# Antibody substitutions at the surface of a GntR family regulator

This site posed a problem of mixed chemistry: small aliphatic side chains and stretches of backbone lay among acidic and basic residues, so a binder had to cover nonpolar surface while accommodating nearby charges. The target was a GntR family transcriptional regulator from Streptomyces uncialis, possibly a single domain of it, and the binder was an antibody Fv. All structures and binding outcomes were computational predictions, not measurements.

Target sequence: MSYGPDDQIERDAPDAPYEQLAEILRARIARGDWKPDRALTAETRLSGEYKLSRPTIRRAIDALVDAGLVYRVPGRGAFVTARGAGGDT

Starting design: VH: EVQLVESGGGLVQPGGSLRLSCAASGYDLRHSNINWVRQAPGKGLEWVGDIIIFFDYTNYNQNFKDRFTISRDKSKNTAYLQMNSLRAEDTAVYYCARLVVLKLGQIALGYWGQGTLVTVSS VL: DIQMTQSPSSLSASVGDRVTITCRASESVSGIYGNGLNWFQQKPGKAPKLLIYSASTLQSGVPSRFSGSGSGTDFTLTISSLQPEDFATYYCHQIGKSSAAFGQGTKVEIK

This is the structural model for those sequences.
């Protein structure tokens, strides 16, 4: 794993910003930053926190959906799945 | 249209090794969770393990953990099952399957390949 | 690790019969995912096909004679009126935090 839950985006790294963010968010999910009955931090707040455009944030979350870690609920945001809630320990 | 394709099966002697591959046509597996599932002749389905290709994050059925390794090639969007110290009881059809997210966050193995046969015999 | 116990291992029934298959999980998937059991149908020489997810939700294209119920650790698949094409083996399946497991399977034979 290249990124931990407290890491920030490295603009000069070889990985694309959305890939870096996907790794950081997976690490935060594994650490338990978001409980299963609560939404992930909203895209607009993540955009501010990581200084990335909203489309870039969305692309990172889409990668987590494809991985089976997160799902979207229209009008309510994104939530962890059973596999996402499974943490590393 | 998504098609998962396993390859690399064949005849191998006891104690030998074999690497299976799982790739897709019509879909990019880069961020997918790929599962390996096997079925011995006349027997039930047995989960071997899974990998998220992008993250190189794996989970294993405890029974296979010491002899089988799941890996990937990130540049080819391909998952692998490396099988070592093979025994006759490892003779099976090996499937790869993609995990999907369904309504209300339910997860299931929604897409399956056709399987590849591994035969372990003298 | 999750272990799934399926019953019966096989059964024989006539076209039109009501068939019931049960599945017990060794542990529940945590939290709001307690109804996360999936059912698969497998015909000889074919890959398994997802039939039901979330214990009771039919996958697209699955006939309404199939239904699922249960929660926690105890789950049931019912075929309300068995048809000739329902001759197959049925598996329950659950995906947990870091594990997954299939039941041993139930072979359904039509007389």
């Amino acid at each position: 794993m290249s990124y931990g839950p407290d890491d920030q985006i490295e603009r000069d790294a070889p990985d694309a910003p959305y890939e870096q963010l996907a790794e950081i968010l997976r690490a935060r999910i594994a650490r338990g930053d978001w409980k299963p009955d609560r939404a992930l931090t909203a895209e607009t707040r993540l955009s501010g926190e990581y200084k990335l455009s909203r489309p870039t944030i969305r692309r990172a979350i889409d990668a987590l959906v494809d991985a089976g870690l997160v799902y979207r609920v229209p009008g309510r945001g994104a939530f962890v799945t059973a596999r996402g809630a499974g943490g590393d320990t | 249209e998504v098609q998962l394709v396993e390859s690399g099966g064949g005849l191998v002697q006891p104690g030998g090794s074999l690497r299976l591959s799982c790739a897709a046509s019509g879909y990019d597996l880069r961020h997918s969770n790929i599962n390996w599932v096997r079925q011995a002749p006349g027997k039930g389905l047995e989960w071997v393990g899974d990998i998220i290709i992008f993250f190189d994050y794996t989970n294993y059925n405890q029974n296979f953990k010491d002899r089988f390794t799941i890996s990937r090639d990130k540049s080819k969007n391909t998952a692998y099952l490396q099988m070592n110290s093979l025994r006759a009881e490892d003779t099976a059809v090996y499937y790869c399957a993609r995990l999907v997210v369904l309504k209300l966050g339910q997860i299931a193995l929604g897409y399956w390949g056709q399987g590849t046969l591994v035969t372990v015999s003298s | 690790d999750i272990q799934m116990t399926q019953s019966p291992s096989s059964l024989s029934a006539s076209v039109g019969d009501r068939v019931t298959i049960t599945c017990r999980a060794s542990e529940s998937v945590s939290g709001i995912y307690g109804n996360g059991l999936n059912w698969f149908q497998q015909k000889p020489g074919k890959a398994p096909k997802l039939l039901i997810y979330s214990a009771s939700t039919l996958q697209s294209g699955v006939p309404s004679r199939f239904s699922g119920s249960g929660s926690g650790t105890d789950f049931t698949l019912t075929i309300s009126s068995l048809q000739p094409e329902d001759f197959a083996t049925y598996y329950c399946h659950q995906i947990g935090k870091s594990s997954a497991a299939f039941g041993q399977g139930t072979k359904v034979e039509i007389k």

Numbering runs sequentially along each chain rather than by an antibody scheme. Binder residues are marked heavy or light, and unmarked residues belong to the target. Each mutant was built on and compared with the template, meaning the best design up to that point.

(1) Heavy L104I altered a CDR-H3 leucine that only grazed Y71. The substitution was predicted to impair binding, and the starting design remained the template. The isoleucine lay against Y71 and V73, but heavy I107 lost R83, which may have outweighed the gain.

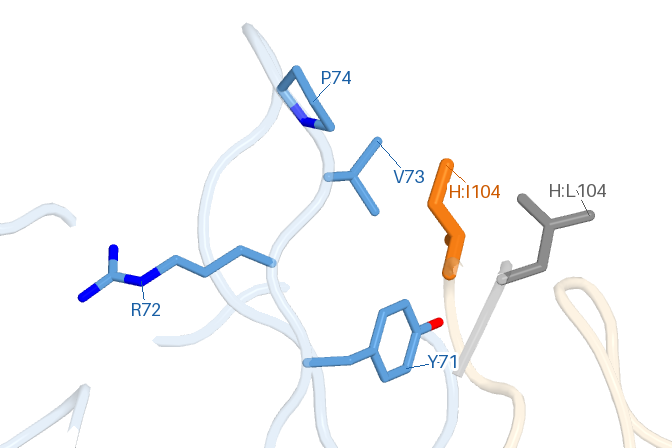
Heavy L104I near Y71 and V73, with the old side chain gray, the new one orange and target residues blue. Throughout, dashed lines are the polar contacts of just the one model drawn; some don't hold up in repeat predictions, and the text doesn't count them.

(2) In heavy R30K + heavy N33A + heavy L104Y, the original arginine formed a salt bridge with E19, the asparagine brushed D66, A67 and R83, and the leucine grazed Y71. For predicted binding, the combination was strongly detrimental, and it was discarded. The lysine preserved the bridge, the other two residues remained marginal, and heavy I107 lost T81. These modest shifts did not explain so large a decline.

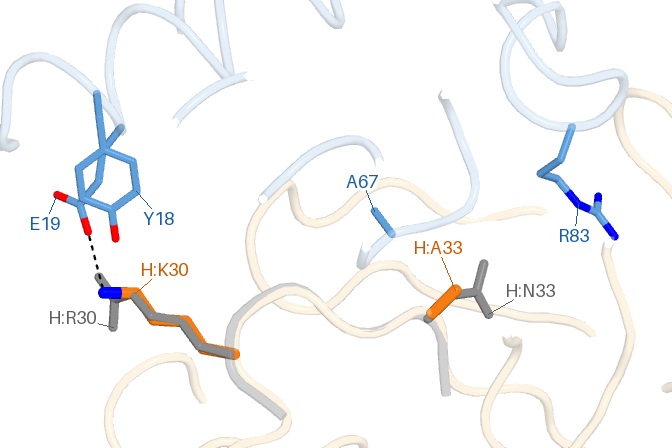
Heavy R30K + heavy N33A with Y18, E19, A67 and R83.

(3) Heavy F54H + heavy F55N + light Y33M replaced three aromatic residues. Heavy F54 had rested on E19 and E23, and heavy F55 on A22, E23, R26 and L64; light Y33 had contacted P36 and hydrogen-bonded to the V80 backbone. According to the prediction, this mutant bound far worse than the template, which was retained. The histidine kept only E19, the asparagine held only E23, now with a hydrogen bond, and the methionine met P36 and Y71. Reduced nonpolar coverage by CDR-H2 was a plausible contributor.

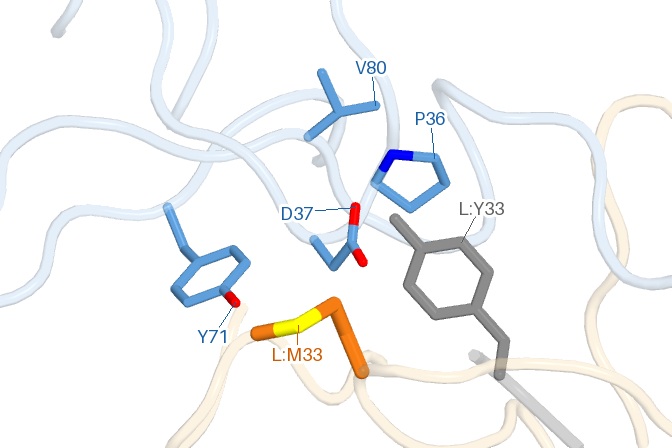
Light Y33M with P36, D37, Y71 and V80, the old binder overlaid on the new pose.

(4) Heavy F55P changed only the CDR-H2 ring spanning A22, E23, R26 and L64. Predicted binding was much weaker, and the template stood. Proline reached only E23, while heavy R30 lost its E19 bridge and approached the like-charged R59. Proline probably covered too little of this helical surface and may also have distorted the loop.

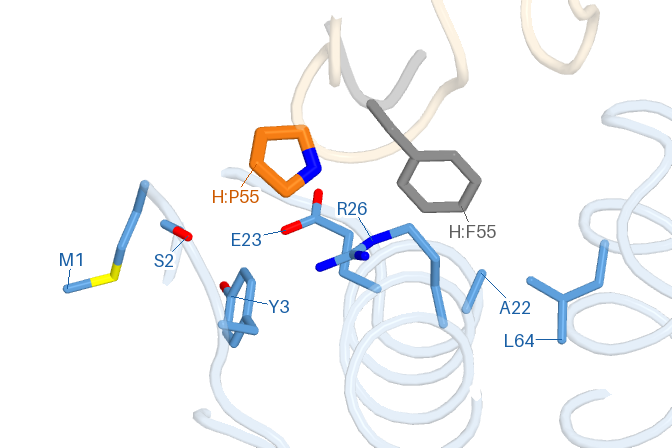
Heavy F55P with A22, E23, R26 and L64.

(5) Heavy Y27K + light Y33F + light K97Q involved a tyrosine that skimmed D66, the tyrosine at P36 and V80, and a lysine that contacted A85 and G86 and made a backbone hydrogen bond to R83. The resulting complex was predicted to be tighter, and this mutant became the template. Heavy K27 formed a salt bridge with D66. Light F33 gave up the V80 bond but covered P36, T81, A82 and A85, and light Q97 kept the R83 bond. Heavy F55 also gained L69, and light I95 gained R83. Charge pairing and broader packing could both have helped, but their shares were unresolved.

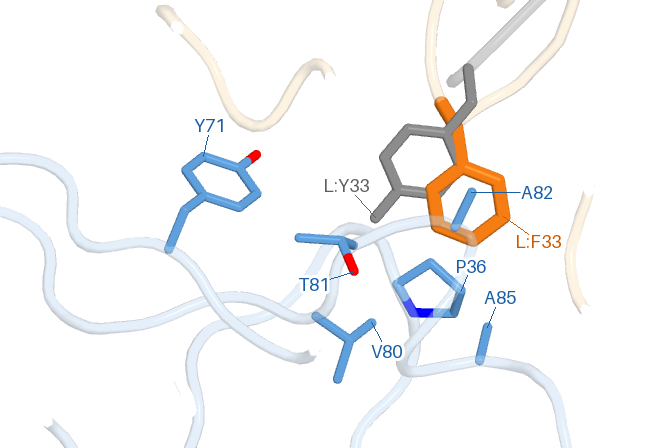
Light Y33F with P36, V80, T81, A82 and A85.

(6) Heavy K27R + heavy H31K + light Q97F changed the lysine paired with D66, a histidine touching A63 and D66 with a backbone bond to A67, and the glutamine bonded to R83. The set was expected to impair binding severely and was dropped. Heavy K31 preserved its predecessor's contacts, and light F97 kept its bond while spreading over R83 through G86. However, heavy R27 found no stable partner, heavy F54 lost E23, heavy F55 lost L69, and heavy Y57 lost a hydrogen bond to the G87 backbone. These scattered losses may have outweighed the added packing.

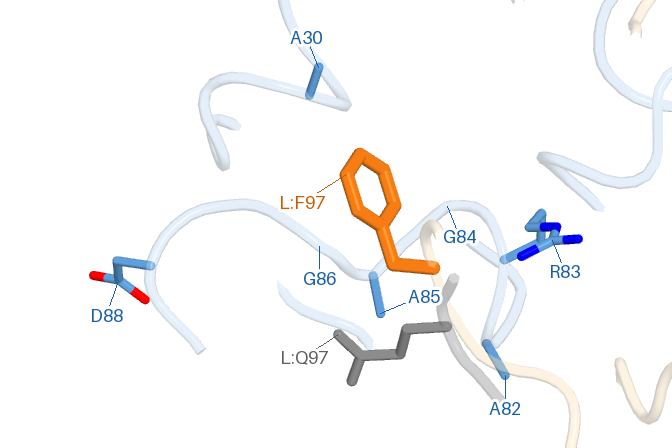
Light Q97F with R83, G84, A85 and G86.

(7) Heavy I52M replaced a CDR-H2 isoleucine seated on A67 and L69. In terms of modelled binding it was detrimental, leaving the template unchanged. Methionine reached the same pair, but the heavy Y57 bond to G87 and the light I95 contact with R83 disappeared. A compact, branched side chain may have seated the Fv better than a flexible one.

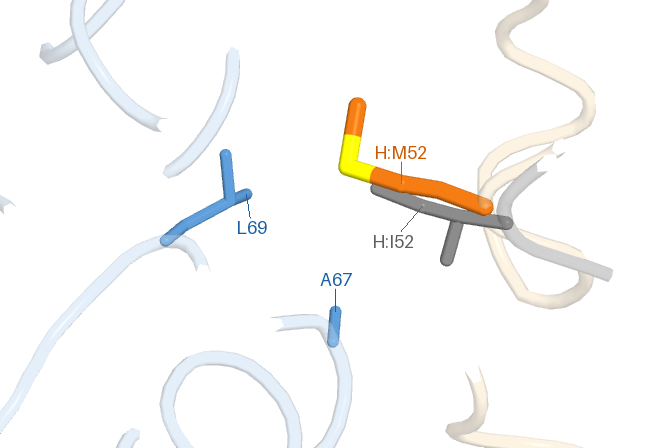
Heavy I52M with A67 and L69.

(8) In heavy N33L + heavy I107Q + light Q97K, the asparagine had lain at the fringe of D66, A67 and R83, the isoleucine against T81 and R83, and the glutamine bonded to R83. The mutant was predicted to bind far worse than the template and was not kept. Heavy L33 gained packing with R83, but heavy Q107 only skimmed G68 and T81, and light K97 traded its bond for contact with A82 and G86. Light I32 and light F33 both left P36. A polar residue at heavy 107 may have loosened this region, though its effect was not isolated.

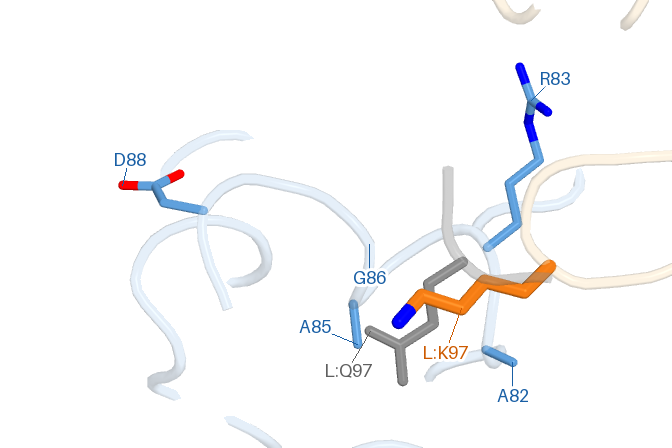
Light Q97K with A82, R83, A85 and G86.

(9) Heavy V101I added one carbon to a CDR-H3 valine resting on G68. Binding was computed to be much weaker, so valine stayed. Isoleucine touched V65, G68 and Y71, yet heavy F55 lost L69, heavy Y57 lost G87 and light I95 lost R83. The extra bulk beside the glycine may have displaced the rest of the interface.

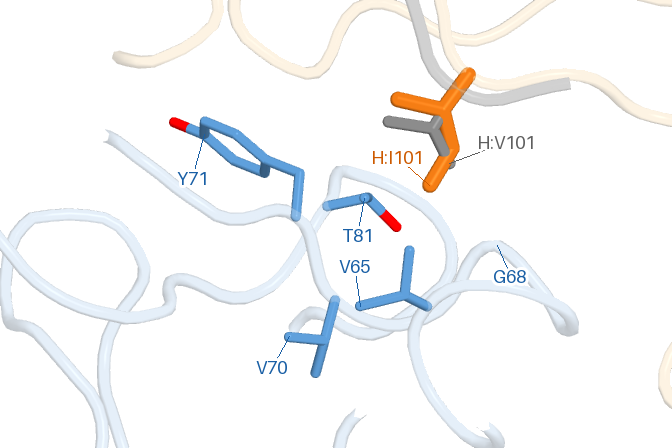
Heavy V101I with V65, G68 and Y71.

(10) Heavy N33L + heavy I107E + light Q97S again changed the marginal asparagine, the isoleucine on T81 and R83, and the glutamine bonded to R83. The modelled complex was likely far looser than the template's, and the mutant was set aside. Heavy L33 remained marginal and light S97 kept the backbone bond, but heavy E107 made no lasting contact despite the nearby arginine. The P36 contacts were lost again, as was that of heavy V101 with G68. This fitted a preference for hydrocarbon at heavy 107 without proving it.

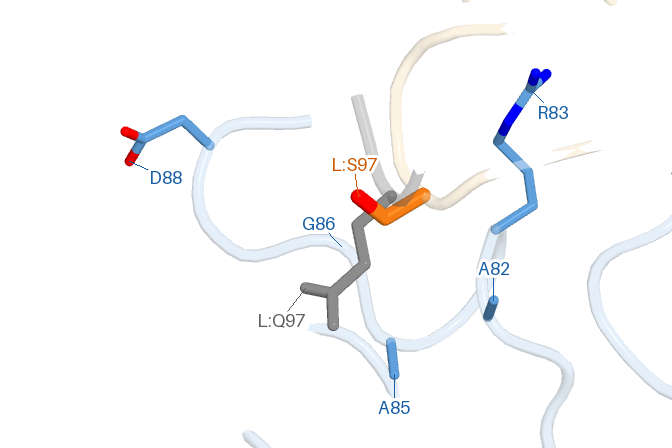
Light Q97S with A82, R83, A85 and G86.

(11) Heavy K27L + heavy D50Y + heavy F55Q replaced the salt-bridge partners of D66 and R83, together with the ring now covering A22, E23, R26, L64, A67 and L69. These substitutions were predicted to impair binding greatly, and none was retained. The mutant could not be placed reliably on the target, so its contacts were unknown. Removing two charge pairs and a broad nonpolar contact at once was a plausible cause.

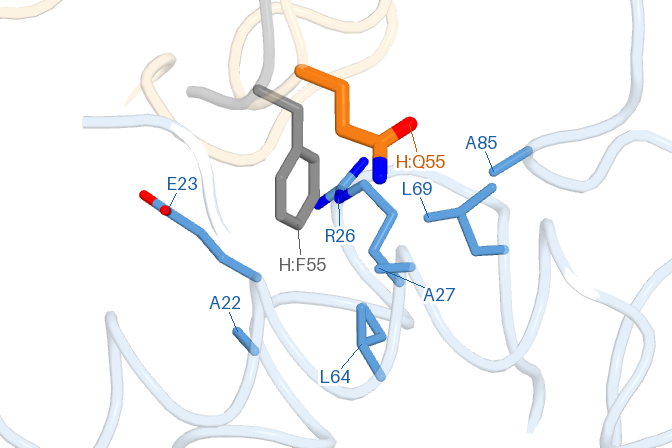
Heavy F55Q with A22, E23, R26, L64 and L69.

(12) Heavy H31M changed the CDR-H1 histidine that touched A63 and D66 and bonded to A67 backbone to backbone. For predicted binding it was essentially neutral, and the template was kept. Methionine retained A63 and the A67 bond but not D66, while heavy V101 regained a contact with Y71 seen in the starting design. The position may have contributed largely through its main chain.

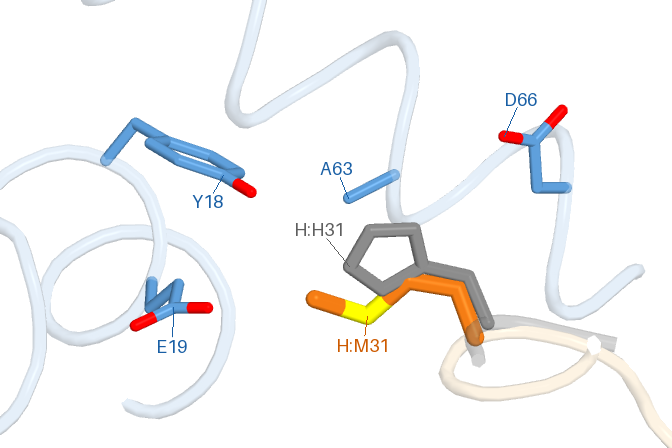
Heavy H31M with Y18, E19, A63 and D66.

(13) Heavy G105R + heavy I107T + light I32V altered a glycine grazing Y71 and T81, the isoleucine on T81 and R83, and an isoleucine on P36 and D37. According to the prediction, the mutant bound much worse than the template, which stood. Heavy R105 lay against Y71 and light V32 kept both partners, but heavy T107 merely brushed G68 and T81, and light I95 lost R83. Poorer coverage of R83 was one possible cause, and replacing a flexible glycine another.

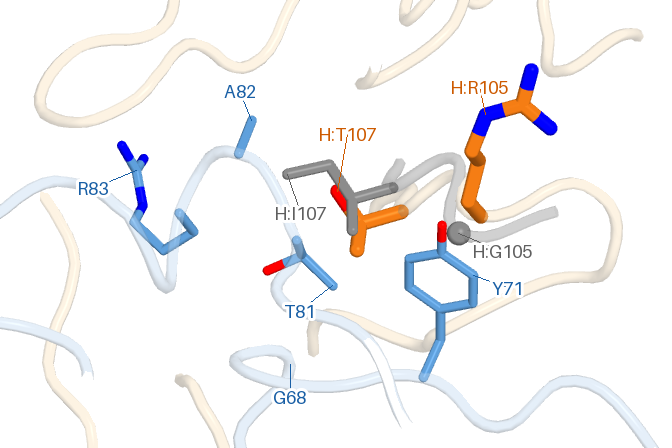
Heavy G105R + heavy I107T with G68, Y71, T81 and R83.

(14) Heavy F55K put a cation in place of the ring spanning A22, E23, R26, L64, A67 and L69. Expected binding was far weaker, and phenylalanine stayed. Lysine made no stable contact, even with E23, and its neighbours rearranged: heavy I52 lost A67 and heavy Y57 moved from G87 to R26. Like the proline result, this suggested that the patch needed a broad nonpolar face.

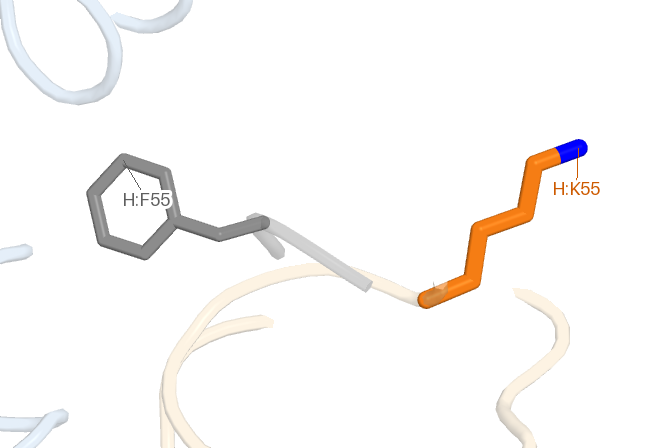
Heavy F55K with the old binder overlaid on the new pose and no target residue close enough to be drawn.

(15) Heavy L99N replaced a CDR-H3 leucine in slight contact with G68 and R83. The complex was computed to be much looser, and the substitution was rejected. Asparagine held no persistent contact, heavy I107 lost T81, and light F33 shifted from A85 to D37 and Y71. Given how little it touched the target, the leucine may have served mainly to support the loop.

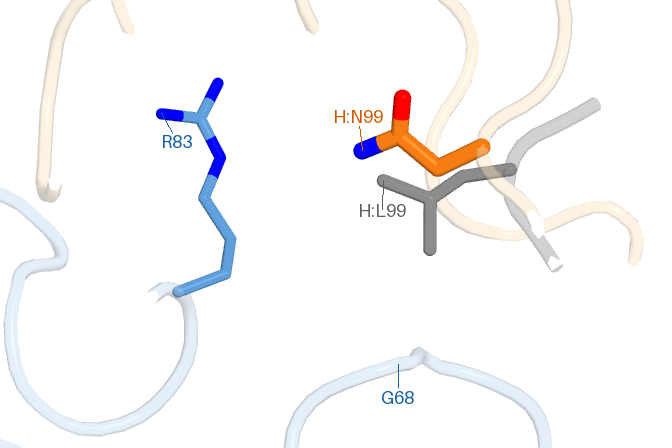
Heavy L99N with G68 and R83.

(16) Heavy I107L exchanged the isoleucine on T81 and R83 for its isomer. It was predicted to improve binding, and the mutant became the template. Leucine kept both partners, while heavy H31 gained a hydrogen bond to E19 and heavy V101 regained Y71. Moving the branch point may have let the Fv settle more closely while preserving nonpolar cover.

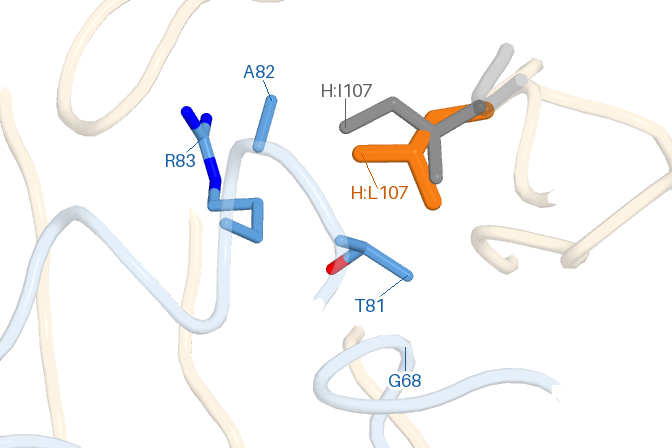
Heavy I107L with G68, T81, A82 and R83.

(17) Heavy L107I + light F33Y + light Q97K restored three starting residues. The leucine had contacted T81 and R83, and the phenylalanine P36, T81, A82 and A85; the glutamine had bonded to R83 and by now also touched A82, A85 and G86. For predicted binding the reversions were detrimental, and the template was retained. Heavy I107 and light Y33 kept the same partners, whereas light K97 held only A85 and the R83 bond. Heavy K27 re-formed its bridge with D66, which the template had lacked. Giving up leucine, already favored on its own, probably accounted for at least part of the decline.

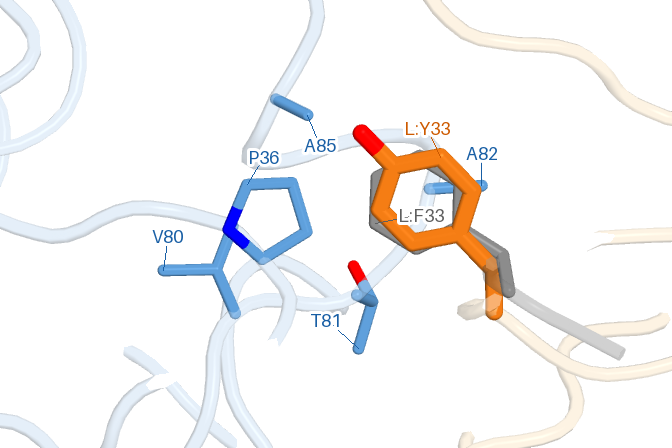
Light F33Y with P36, T81, A82 and A85.

The best design overall was mutant 16, which carried heavy Y27K + heavy I107L + light Y33F + light K97Q. It had a confidently modelled interface and was predicted to bind better than the starting design.

Final design: VH: EVQLVESGGGLVQPGGSLRLSCAASGKDLRHSNINWVRQAPGKGLEWVGDIIIFFDYTNYNQNFKDRFTISRDKSKNTAYLQMNSLRAEDTAVYYCARLVVLKLGQLALGYWGQGTLVTVSS VL: DIQMTQSPSSLSASVGDRVTITCRASESVSGIFGNGLNWFQQKPGKAPKLLIYSASTLQSGVPSRFSGSGSGTDFTLTISSLQPEDFATYYCHQIGQSSAAFGQGTKVEIK

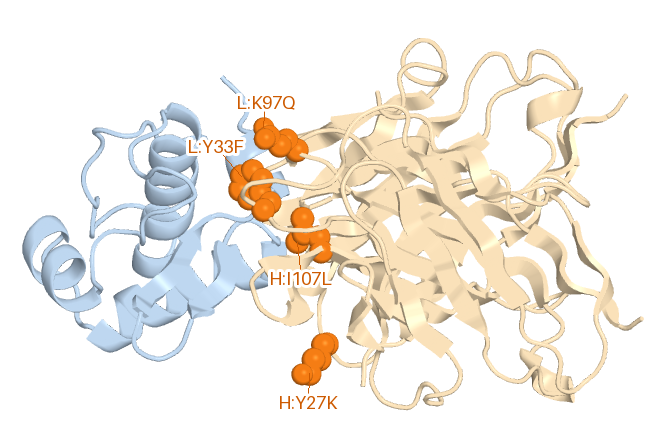
The final complex, with the target pale blue, the binder pale orange and side chains that differ from the start as orange spheres.

The predictions favored closely fitted nonpolar side chains at the main contacts: phenylalanine at heavy 55 across the patch around A22, R26 and L64, isoleucine at heavy 52 on A67 and L69, valine at heavy 101 against G68, and leucine at heavy 107 over T81 and R83. Leucine was also preferred to asparagine at heavy 99. Aromatic rings at heavy 54 and light 33 covered E19 and E23, and P36 and T81, respectively, although neither position was tested alone.

Polar contacts completed the modelled interface. Heavy R30 paired with E19, and R83 was held by heavy D50 and by backbone hydrogen bonds from light G96, light Q97 and light S99. Heavy 31 bonded to A67 through its backbone and tolerated methionine, while the heavy K27 bridge to D66 was intermittent. The predictions argued against proline or lysine at heavy 55, extra bulk at heavy 101 and, less directly, polar residues at heavy 107. Added local contacts were not favored when they came with losses elsewhere in the interface.